Notebook on a nanobody against a helix-turn-helix regulator

The most distinctive feature of this site is a single exposed tryptophan on a helix, a broad aromatic surface with hydrophobic neighbors on one side and polar ones on the other. It belongs to a helix-turn-helix transcriptional regulator from an unclassified Caballeronia, a member of a family that typically binds DNA. The binder was a nanobody, altered a few residues at a time. The structures were computed models, and every effect on binding given here comes from a calculation on the interface, not from a measurement.

Target sequence, which may be one domain of the protein: MVDRKGAAKLLGKSLMTIAWLESNDPDFPAPFTLGKNNFYFLTNDLRAYVLKKAAQAKALKQQKMQAGSKT

Starting nanobody sequence: QVQLVESGGGLVQAGGSLRLSCGASGTTDSIDIMGWYRQASGKQRELVASIFIGGGTNYADSVKGRFTISRDNAKNTVYLQMNSLKPEDTAVYYCKAMRMRGDRLYEYWGQGTQVTVSS

Here is the predicted structure of the unmutated complex.
């Protein structure tokens, strides 16, 4: 598991981007606490999020290539 | 103690423009992310635009090219320039501020300002 700084490093994003994703992307993993105001993510949940986004991007690219063939 | 005050809402004809402002008071600290959300009657609140302290922006697809978010970091104030307004832009617009302190995330909401676009 990693904290918000660790999540930022793992995803290659700023800490503020992690906070933004927590608030605005329903697919982004929810942080959890073990007490004492420390918040964590499971590394596997972050990996699954990245894989989901990669699959969505691939599907969109394929859709755009099909739509462009009709013009 | 952070308080957000929106202004600039109102009634405007389709194709018109409005500029929303939101000032954060009760702190001298920088606000990391500021943004605008809207909620039309009977719908869920949605992100309209956000801006990071470093200037990075995000926009909902429905407003790209028509709306521009900006901020004044010295005043902790965020602006939304809304051009080419459509009746479907009618909603209560809420200002939001997000601040990181250590590993803690603080979120603050304004009271909302009504924007009504008539046909």
């Amino acid at each position: 598991m990693v904290d918000r700084k660790g999540a930022a490093k793992l995803l290659g994003k700023s800490l503020m981007t992690i906070a933004w994703l927590e608030s605005n992307d329903p697919d982004f993993p929810a942080p959890f606490t073990l007490g004492k105001n420390n918040f964590y993510f499971l590394t596997n949940d972050l990996r699954a999020y990245v894989l989901k986004k990669a699959a969505q991007a691939k599907a969109l690219k394929q859709q755009k290539m099909q739509a462009g063939s009709k013009t | 103690q952070v308080q957000l005050v929106e202004s600039g809402g109102g009634l405007v004809q389709a194709g018109g423009s409005l500029r929303l402002s939101c000032g954060a008071s009760g702190t001298t600290d920088s606000i990391d992310i500021m943004g605008w959300y809207r909620q039309a009657s009977g719908k869920q609140r949605e992100l309209v635009a956000s801006i990071f302290i470093g200037g990075g922006t995000n926009y909902a697809d429905s407003v790209k090219g028509r709306f521009t978010i900006s901020r004044d970091n010295a005043k902790n104030t965020v602006y939304l320039q809304m051009n080419s307004l459509k009746p479907e832009d009618t909603a209560v617009y809420y200002c939001k501020a997000m601040r990181m302190r250590g590993d803690r995330l603080y979120e603050y909401w304004g009271q909302g300002t009504q924007v009504t676009v008539s046909s």

The tryptophan is W20 of the target. In the starting model the binder's I33 (CDR1), L47 (framework), and F52 and N58 (CDR2) all lay against it, and S50 (CDR2) hydrogen-bonded to it. D32, I33, F52 and I53 touched the target's M16. CDR3 covered the rest: M98 and L105 on A19, M100 on L15, D103 at R4, R104 on N37, and E107 hydrogen-bonded to S23. The framework residue Y37 hydrogen-bonded to N24.

The first variant made three changes: N58H in CDR2, and D103L and L105F in CDR3. It was predicted to strengthen binding plainly, and it became the running best. H58 stayed on the target's W20, as N58 had. L103 kept the backbone hydrogen bond to R4 that D103 had made, and now touched D3 and L15. F105 reached R4 and E22 as well as A19, where L105 had met A19 alone, probably because phenylalanine is the larger side chain. The three changes came together, so none could yet be credited.

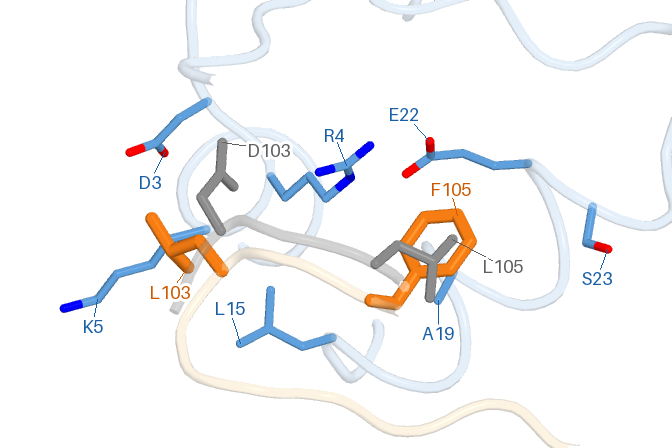
D103L and L105F near the target's R4, L15, A19 and E22, with the old side chains in gray, the new ones in orange and the target's residues in blue. These views use one predicted model apiece and draw its polar contacts as dashes; only those that persist from model to model count as bonds in the text.

The next variant combined I53T in CDR2 with K96V and E107R in CDR3. It was predicted to weaken binding greatly, and the running best stayed in place. I53 had rested on the target's M16, E107 had hydrogen-bonded to S23, and K96 had only grazed S23. The variant's model was too uncertain to show what replaced these contacts. Threonine is more polar than isoleucine, a likely poorer match for M16, but the changes at 96 and 107 may have mattered as much.

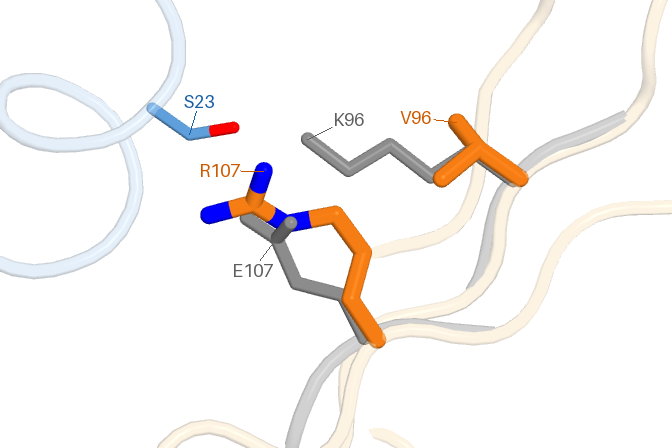
E107R and K96V near the target's S23, with the variant laid onto the earlier design's pose.

L103D and F105L, both in CDR3, were then made together on the running best. The variant was predicted to bind about as well, so it was not carried forward. D103 sat close to the target's D3, a like charge, but touched R4, kept its backbone hydrogen bond there, and used its side chain to hydrogen-bond to the backbone of R4 and K5. L105 touched only A19, giving up the R4 and E22 contacts of F105. These changes restored the starting residues, leaving H58 as the sole difference from the starting design. The near tie therefore suggests that N58H accounted for much of the first gain.

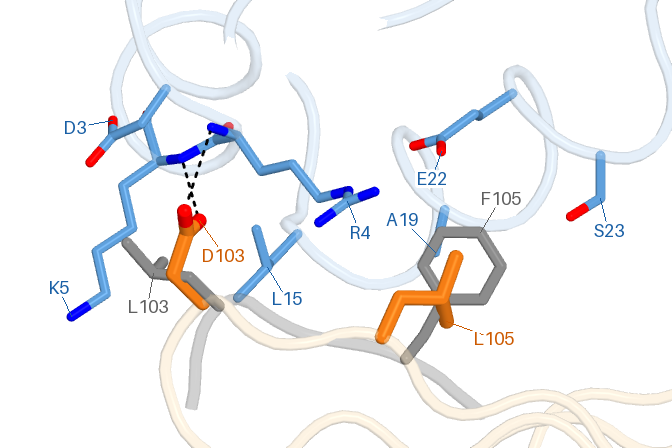
L103D and F105L near the target's D3, R4, K5, A19 and E22.

The following variant paired I33F in CDR1 with F105W in CDR3. It was predicted to weaken binding greatly, and the running best was kept. I33 had lain on the target's M16 and W20, and F105 on R4, A19 and E22. Both replacements are bulkier, so crowding is a possible cause, but the new pose was not reliable enough to confirm it or to separate the two changes.

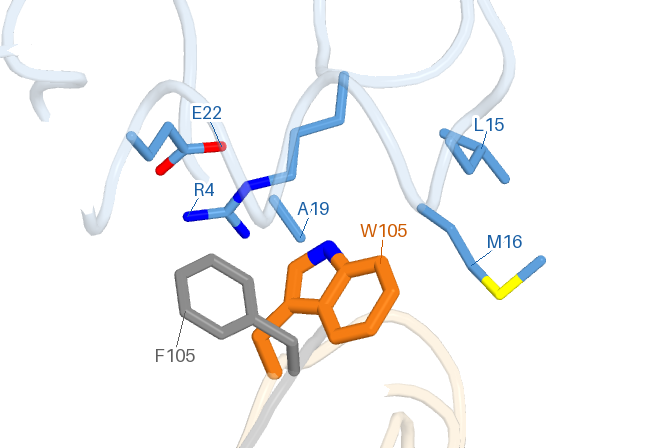
F105W near the target's R4, L15, A19 and E22, with the variant laid onto the earlier design's pose.

Three changes came next: F52S and H58T in CDR2, and L103Y in CDR3. This variant, too, was predicted to weaken binding by a large margin, and it was dropped. F52 had covered the target's M16, T17 and W20, while H58 had also touched W20. Serine and threonine are smaller and not aromatic, so less cover over W20 is a reasonable inference. L103 had met D3 and L15, and the effect of tyrosine there could not be isolated.

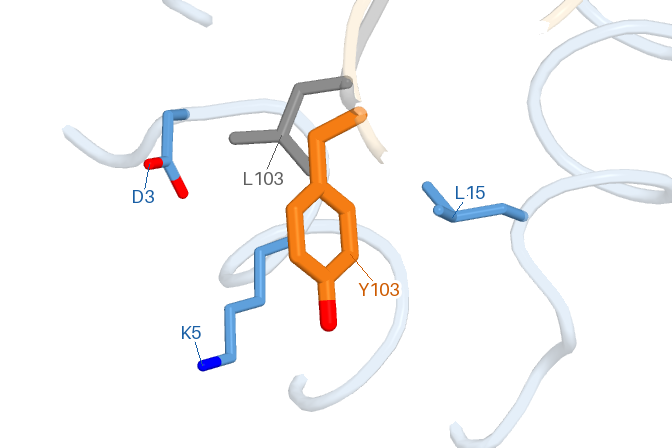
L103Y near the target's D3, K5 and L15.

I33W in CDR1 was tried with R104L in CDR3. The pair was predicted to weaken binding greatly, so the running best did not change. I33 had packed against the target's M16 and W20, and R104 against N37. Tryptophan is much larger than isoleucine and may not have fitted, while leucine gave up the polar character of arginine beside a polar asparagine. The model gave no dependable new contacts with which to choose between these.

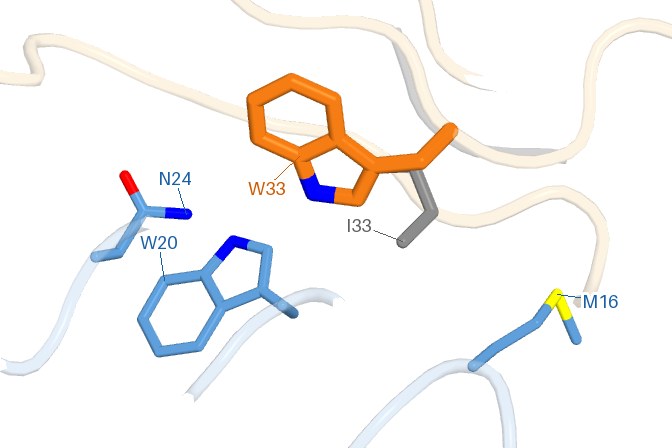
I33W near the target's M16, W20 and N24, with the variant laid onto the earlier design's pose.

Another variant placed I33R in CDR1 alongside L103I in CDR3. It was predicted to weaken binding severely and was not kept. The old I33 had touched M16 and W20 of the target, a largely hydrophobic setting in which arginine's charge is a likely poor match. L103 had met D3 and L15, with its backbone bonded to R4. Isoleucine is close to leucine in size and character, but its own effect remained unknown.

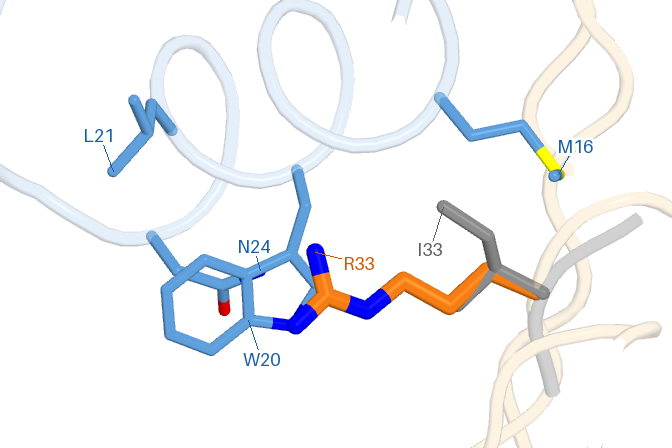
I33R near the target's M16, W20, L21 and N24, with the variant laid onto the earlier design's pose.

The next three changes all fell in CDR3: G102L, R104G and F105R. Together they were predicted to weaken binding greatly, and the running best stood. G102 had made only a marginal contact with the target's L15, R104 had lain on N37, and F105 had touched R4, A19 and E22. Arginine at 105 would bring a positive charge toward the positive R4, a plausible cost, though E22 is negative and the other two changes confuse the picture.

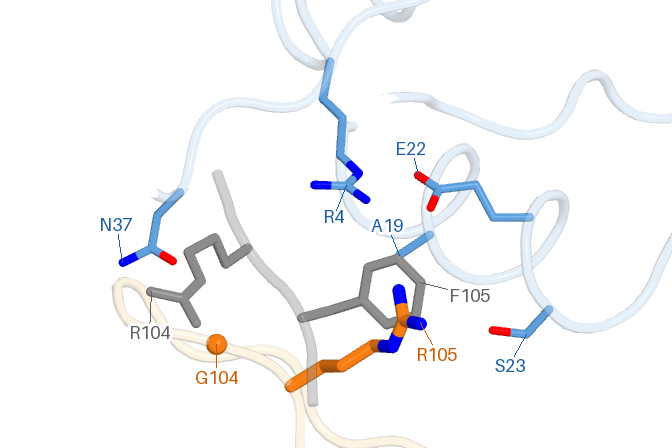
F105R and R104G near the target's R4, A19, E22 and N37.

F52Y in CDR2 was joined to M100G in CDR3. The variant was predicted to weaken binding by a large amount, and was set aside. F52 had covered M16, T17 and W20 of the target, and M100 had touched L15 and A19. Glycine has no side chain with which to make the M100 contacts, which may explain part of the loss. Whether the hydroxyl added by F52Y also did harm could not be told.

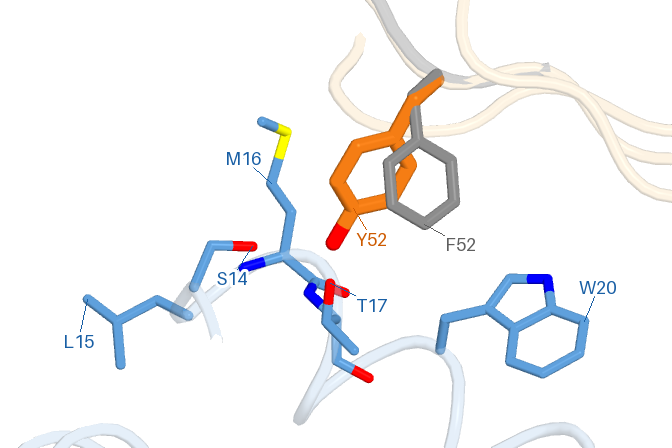
F52Y near the target's M16, T17 and W20, with the variant laid onto the earlier design's pose.

S50G in CDR2 was combined with L103I and R104K in CDR3. It was predicted to weaken binding greatly, leaving the running best unchanged. S50 had both hydrogen-bonded to and packed on the target's W20, and glycine lacks the hydroxyl and the bulk of serine. That is one likely contributor. L103 had been at D3, L15 and R4, and R104 at N37, and their replacements were not placed confidently.

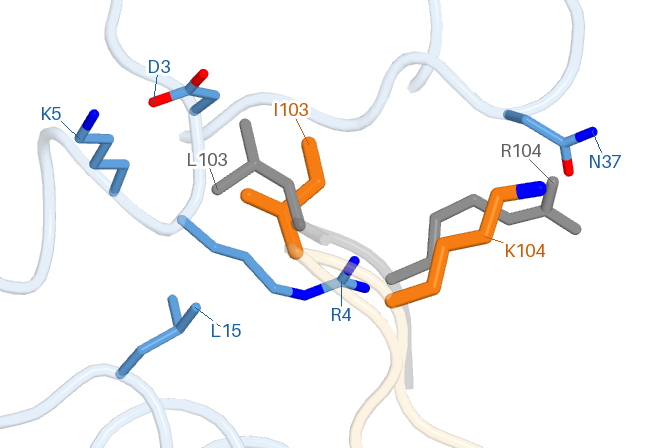
L103I and R104K near the target's D3, R4, L15 and N37.

Three positions facing the target's W20 were changed at once: I33V in CDR1, and F52I and H58Y in CDR2. The variant was predicted to weaken binding greatly and was not carried forward. I33 and F52 had also touched M16, and F52 had reached T17. Valine is smaller than isoleucine, and isoleucine lacks the aromatic ring of phenylalanine, so poorer cover of W20 is a fair guess. No single change could be blamed.

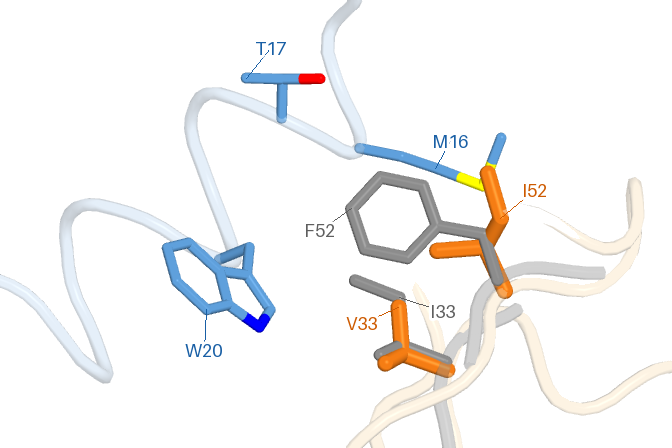
F52I and I33V near the target's M16, T17 and W20, with the variant laid onto the earlier design's pose.

S50T in CDR2 was paired with M100I in CDR3. This variant was predicted to strengthen binding plainly and became the running best. T50 kept both the hydrogen bond to the target's W20 and the packing on it. I100 touched M16 and A19, where M100 had met L15 and A19. Elsewhere F105 gained I18 and F52 lost T17. Both new residues kept the general character of the old ones, which may be why the site accepted them, but their shares of the gain were not separated.

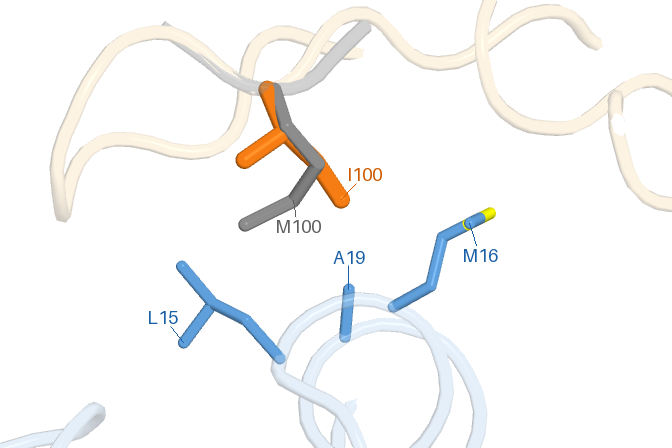
M100I near the target's L15, M16 and A19.

On that new background, D32N in CDR1 was made with R104Q in CDR3. The variant was predicted to strengthen binding plainly, and it took over as the running best. N32 stayed on the target's M16, as D32 had. R104 had packed on N37, whereas the side chain of Q104 hydrogen-bonded to the backbone of N37. That new bond is a likely contributor, though the loss of a charge at position 32 may also have helped.

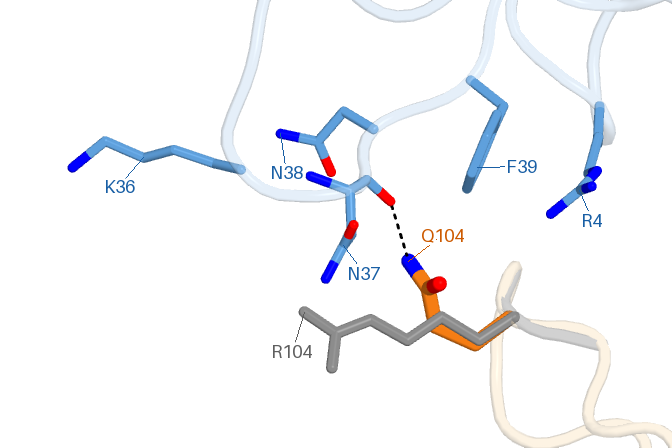
R104Q near the target's R4, K36, N37 and F39.

L103R and F105S, both in CDR3, were the next pair. They were predicted to weaken binding greatly, and the running best remained. L103 had by then touched D3, K5 and L15 of the target, with its backbone bonded to R4, and F105 had covered R4, L15, I18, A19 and E22. Serine is far smaller than phenylalanine and could hardly fill that space. Arginine also brought a positive charge near R4 and K5, so either change may have contributed.

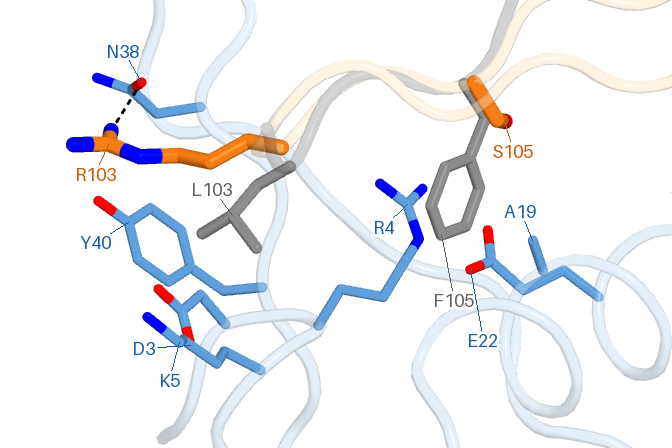
L103R and F105S near the target's D3, R4, K5, A19 and E22.

H58N in CDR2 was then combined with M98L and F105L in CDR3. The variant was predicted to weaken binding by a large margin, so it was not adopted. H58 had lain on the target's W20, M98 on A19, and F105 on its five-residue patch from R4 to E22. Losing the rings of histidine and phenylalanine may have reduced contact, but the uncertain model did not show which change mattered most.

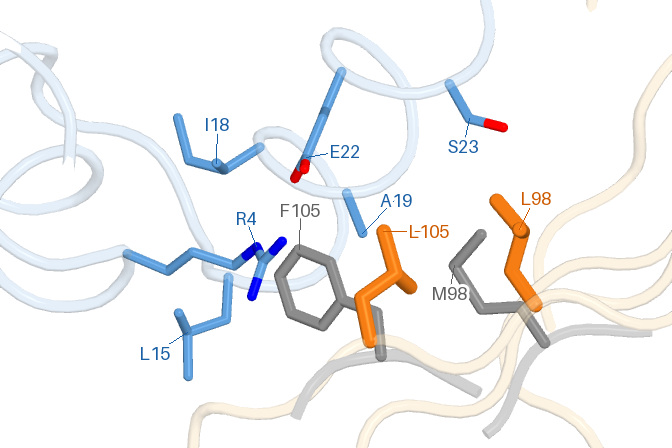
F105L and M98L near the target's R4, L15, I18, A19 and E22.

I100V and F105Y, again in CDR3, were made together. They were predicted to weaken binding greatly, and the running best was retained. Here the new contacts could be read. V100 kept L15 and M16 of the target but lost A19, as might be expected of a smaller side chain. Y105 kept R4, I18, A19 and E22, and its side chain hydrogen-bonded to E22 and to the backbone of L15 and A19. L103 gained packing on R4 but lost L15. These modest shifts do not explain so large a predicted loss.

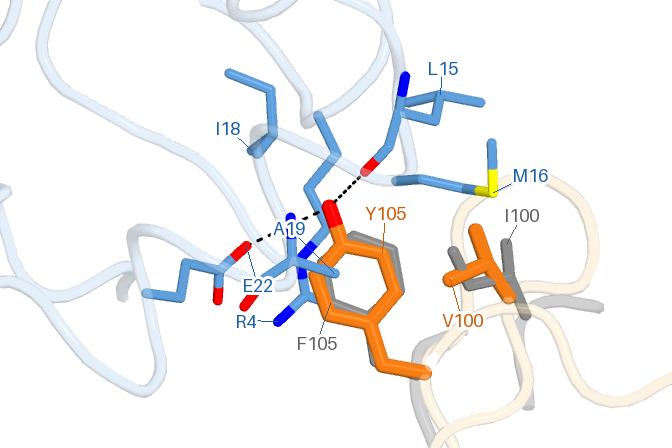
F105Y and I100V near the target's R4, L15, M16, I18, A19 and E22.

Another variant changed T50M and F52E in CDR2 and F105L in CDR3. It was predicted to weaken binding greatly, and the running best was left as it was. T50 had hydrogen-bonded to the target's W20, which methionine's side chain is poorly suited to do. F52 had lain on M16 and W20, where a charged glutamate is a likely poor match, and F105 had covered its wider patch. The three effects could not be separated.

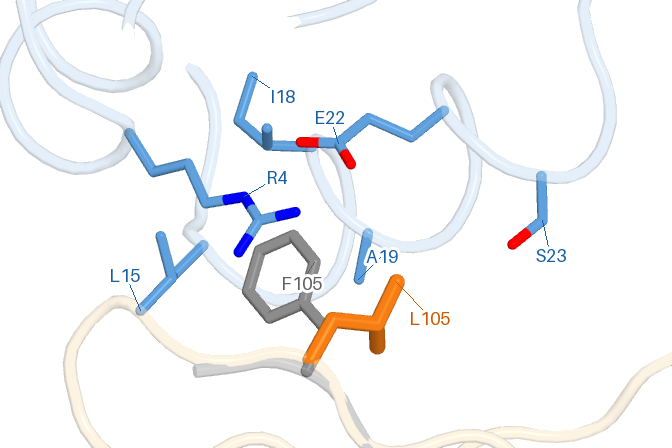
F105L near the target's R4, L15, I18, A19 and E22, with the variant laid onto the earlier design's pose.

The overall best was therefore the variant that added D32N and R104Q. It carried seven changes from the start, D32N, S50T, N58H, M100I, D103L, R104Q and L105F, and was predicted to bind far more strongly than the starting design. Its modelled interface was held with moderate confidence.

Final nanobody sequence: QVQLVESGGGLVQAGGSLRLSCGASGTTDSINIMGWYRQASGKQRELVATIFIGGGTHYADSVKGRFTISRDNAKNTVYLQMNSLKPEDTAVYYCKAMRIRGLQFYEYWGQGTQVTVSS

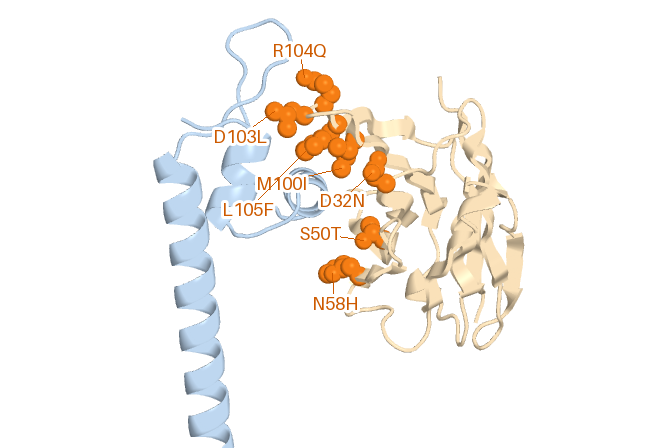
The whole final complex, with the target in pale blue, the binder in pale orange and the side chains that differ from the start as orange spheres.

For this target, the predictions favor a binder that covers W20 and M16 with I33 and F52. Every replacement tried at those two positions, whether larger, smaller or charged, fell in a variant predicted to be much weaker, though always alongside other changes. Position 50 appears to want a small residue with a hydroxyl, such as serine or threonine, at W20. Histidine at 58 has the clearest support, because it was nearly isolated by the variant that restored D103 and L105.

In CDR3, the predictions favor a mid-sized hydrophobic residue at 100, against L15, M16 and A19, with isoleucine in the best design. Phenylalanine at 105 covers the patch from R4 to E22, but leucine did about as well when paired with D103, so that preference is not absolute. Position 103 accepted leucine or aspartate, and its backbone bond to R4 was present with both. Glutamine at 104 suits the backbone of N37. It seems prudent to keep E107 at S23 and I53 at M16, each tested only once and in company. What the predictions advise against is charge over W20 and M16, and stripping away the side chains that cover the helix.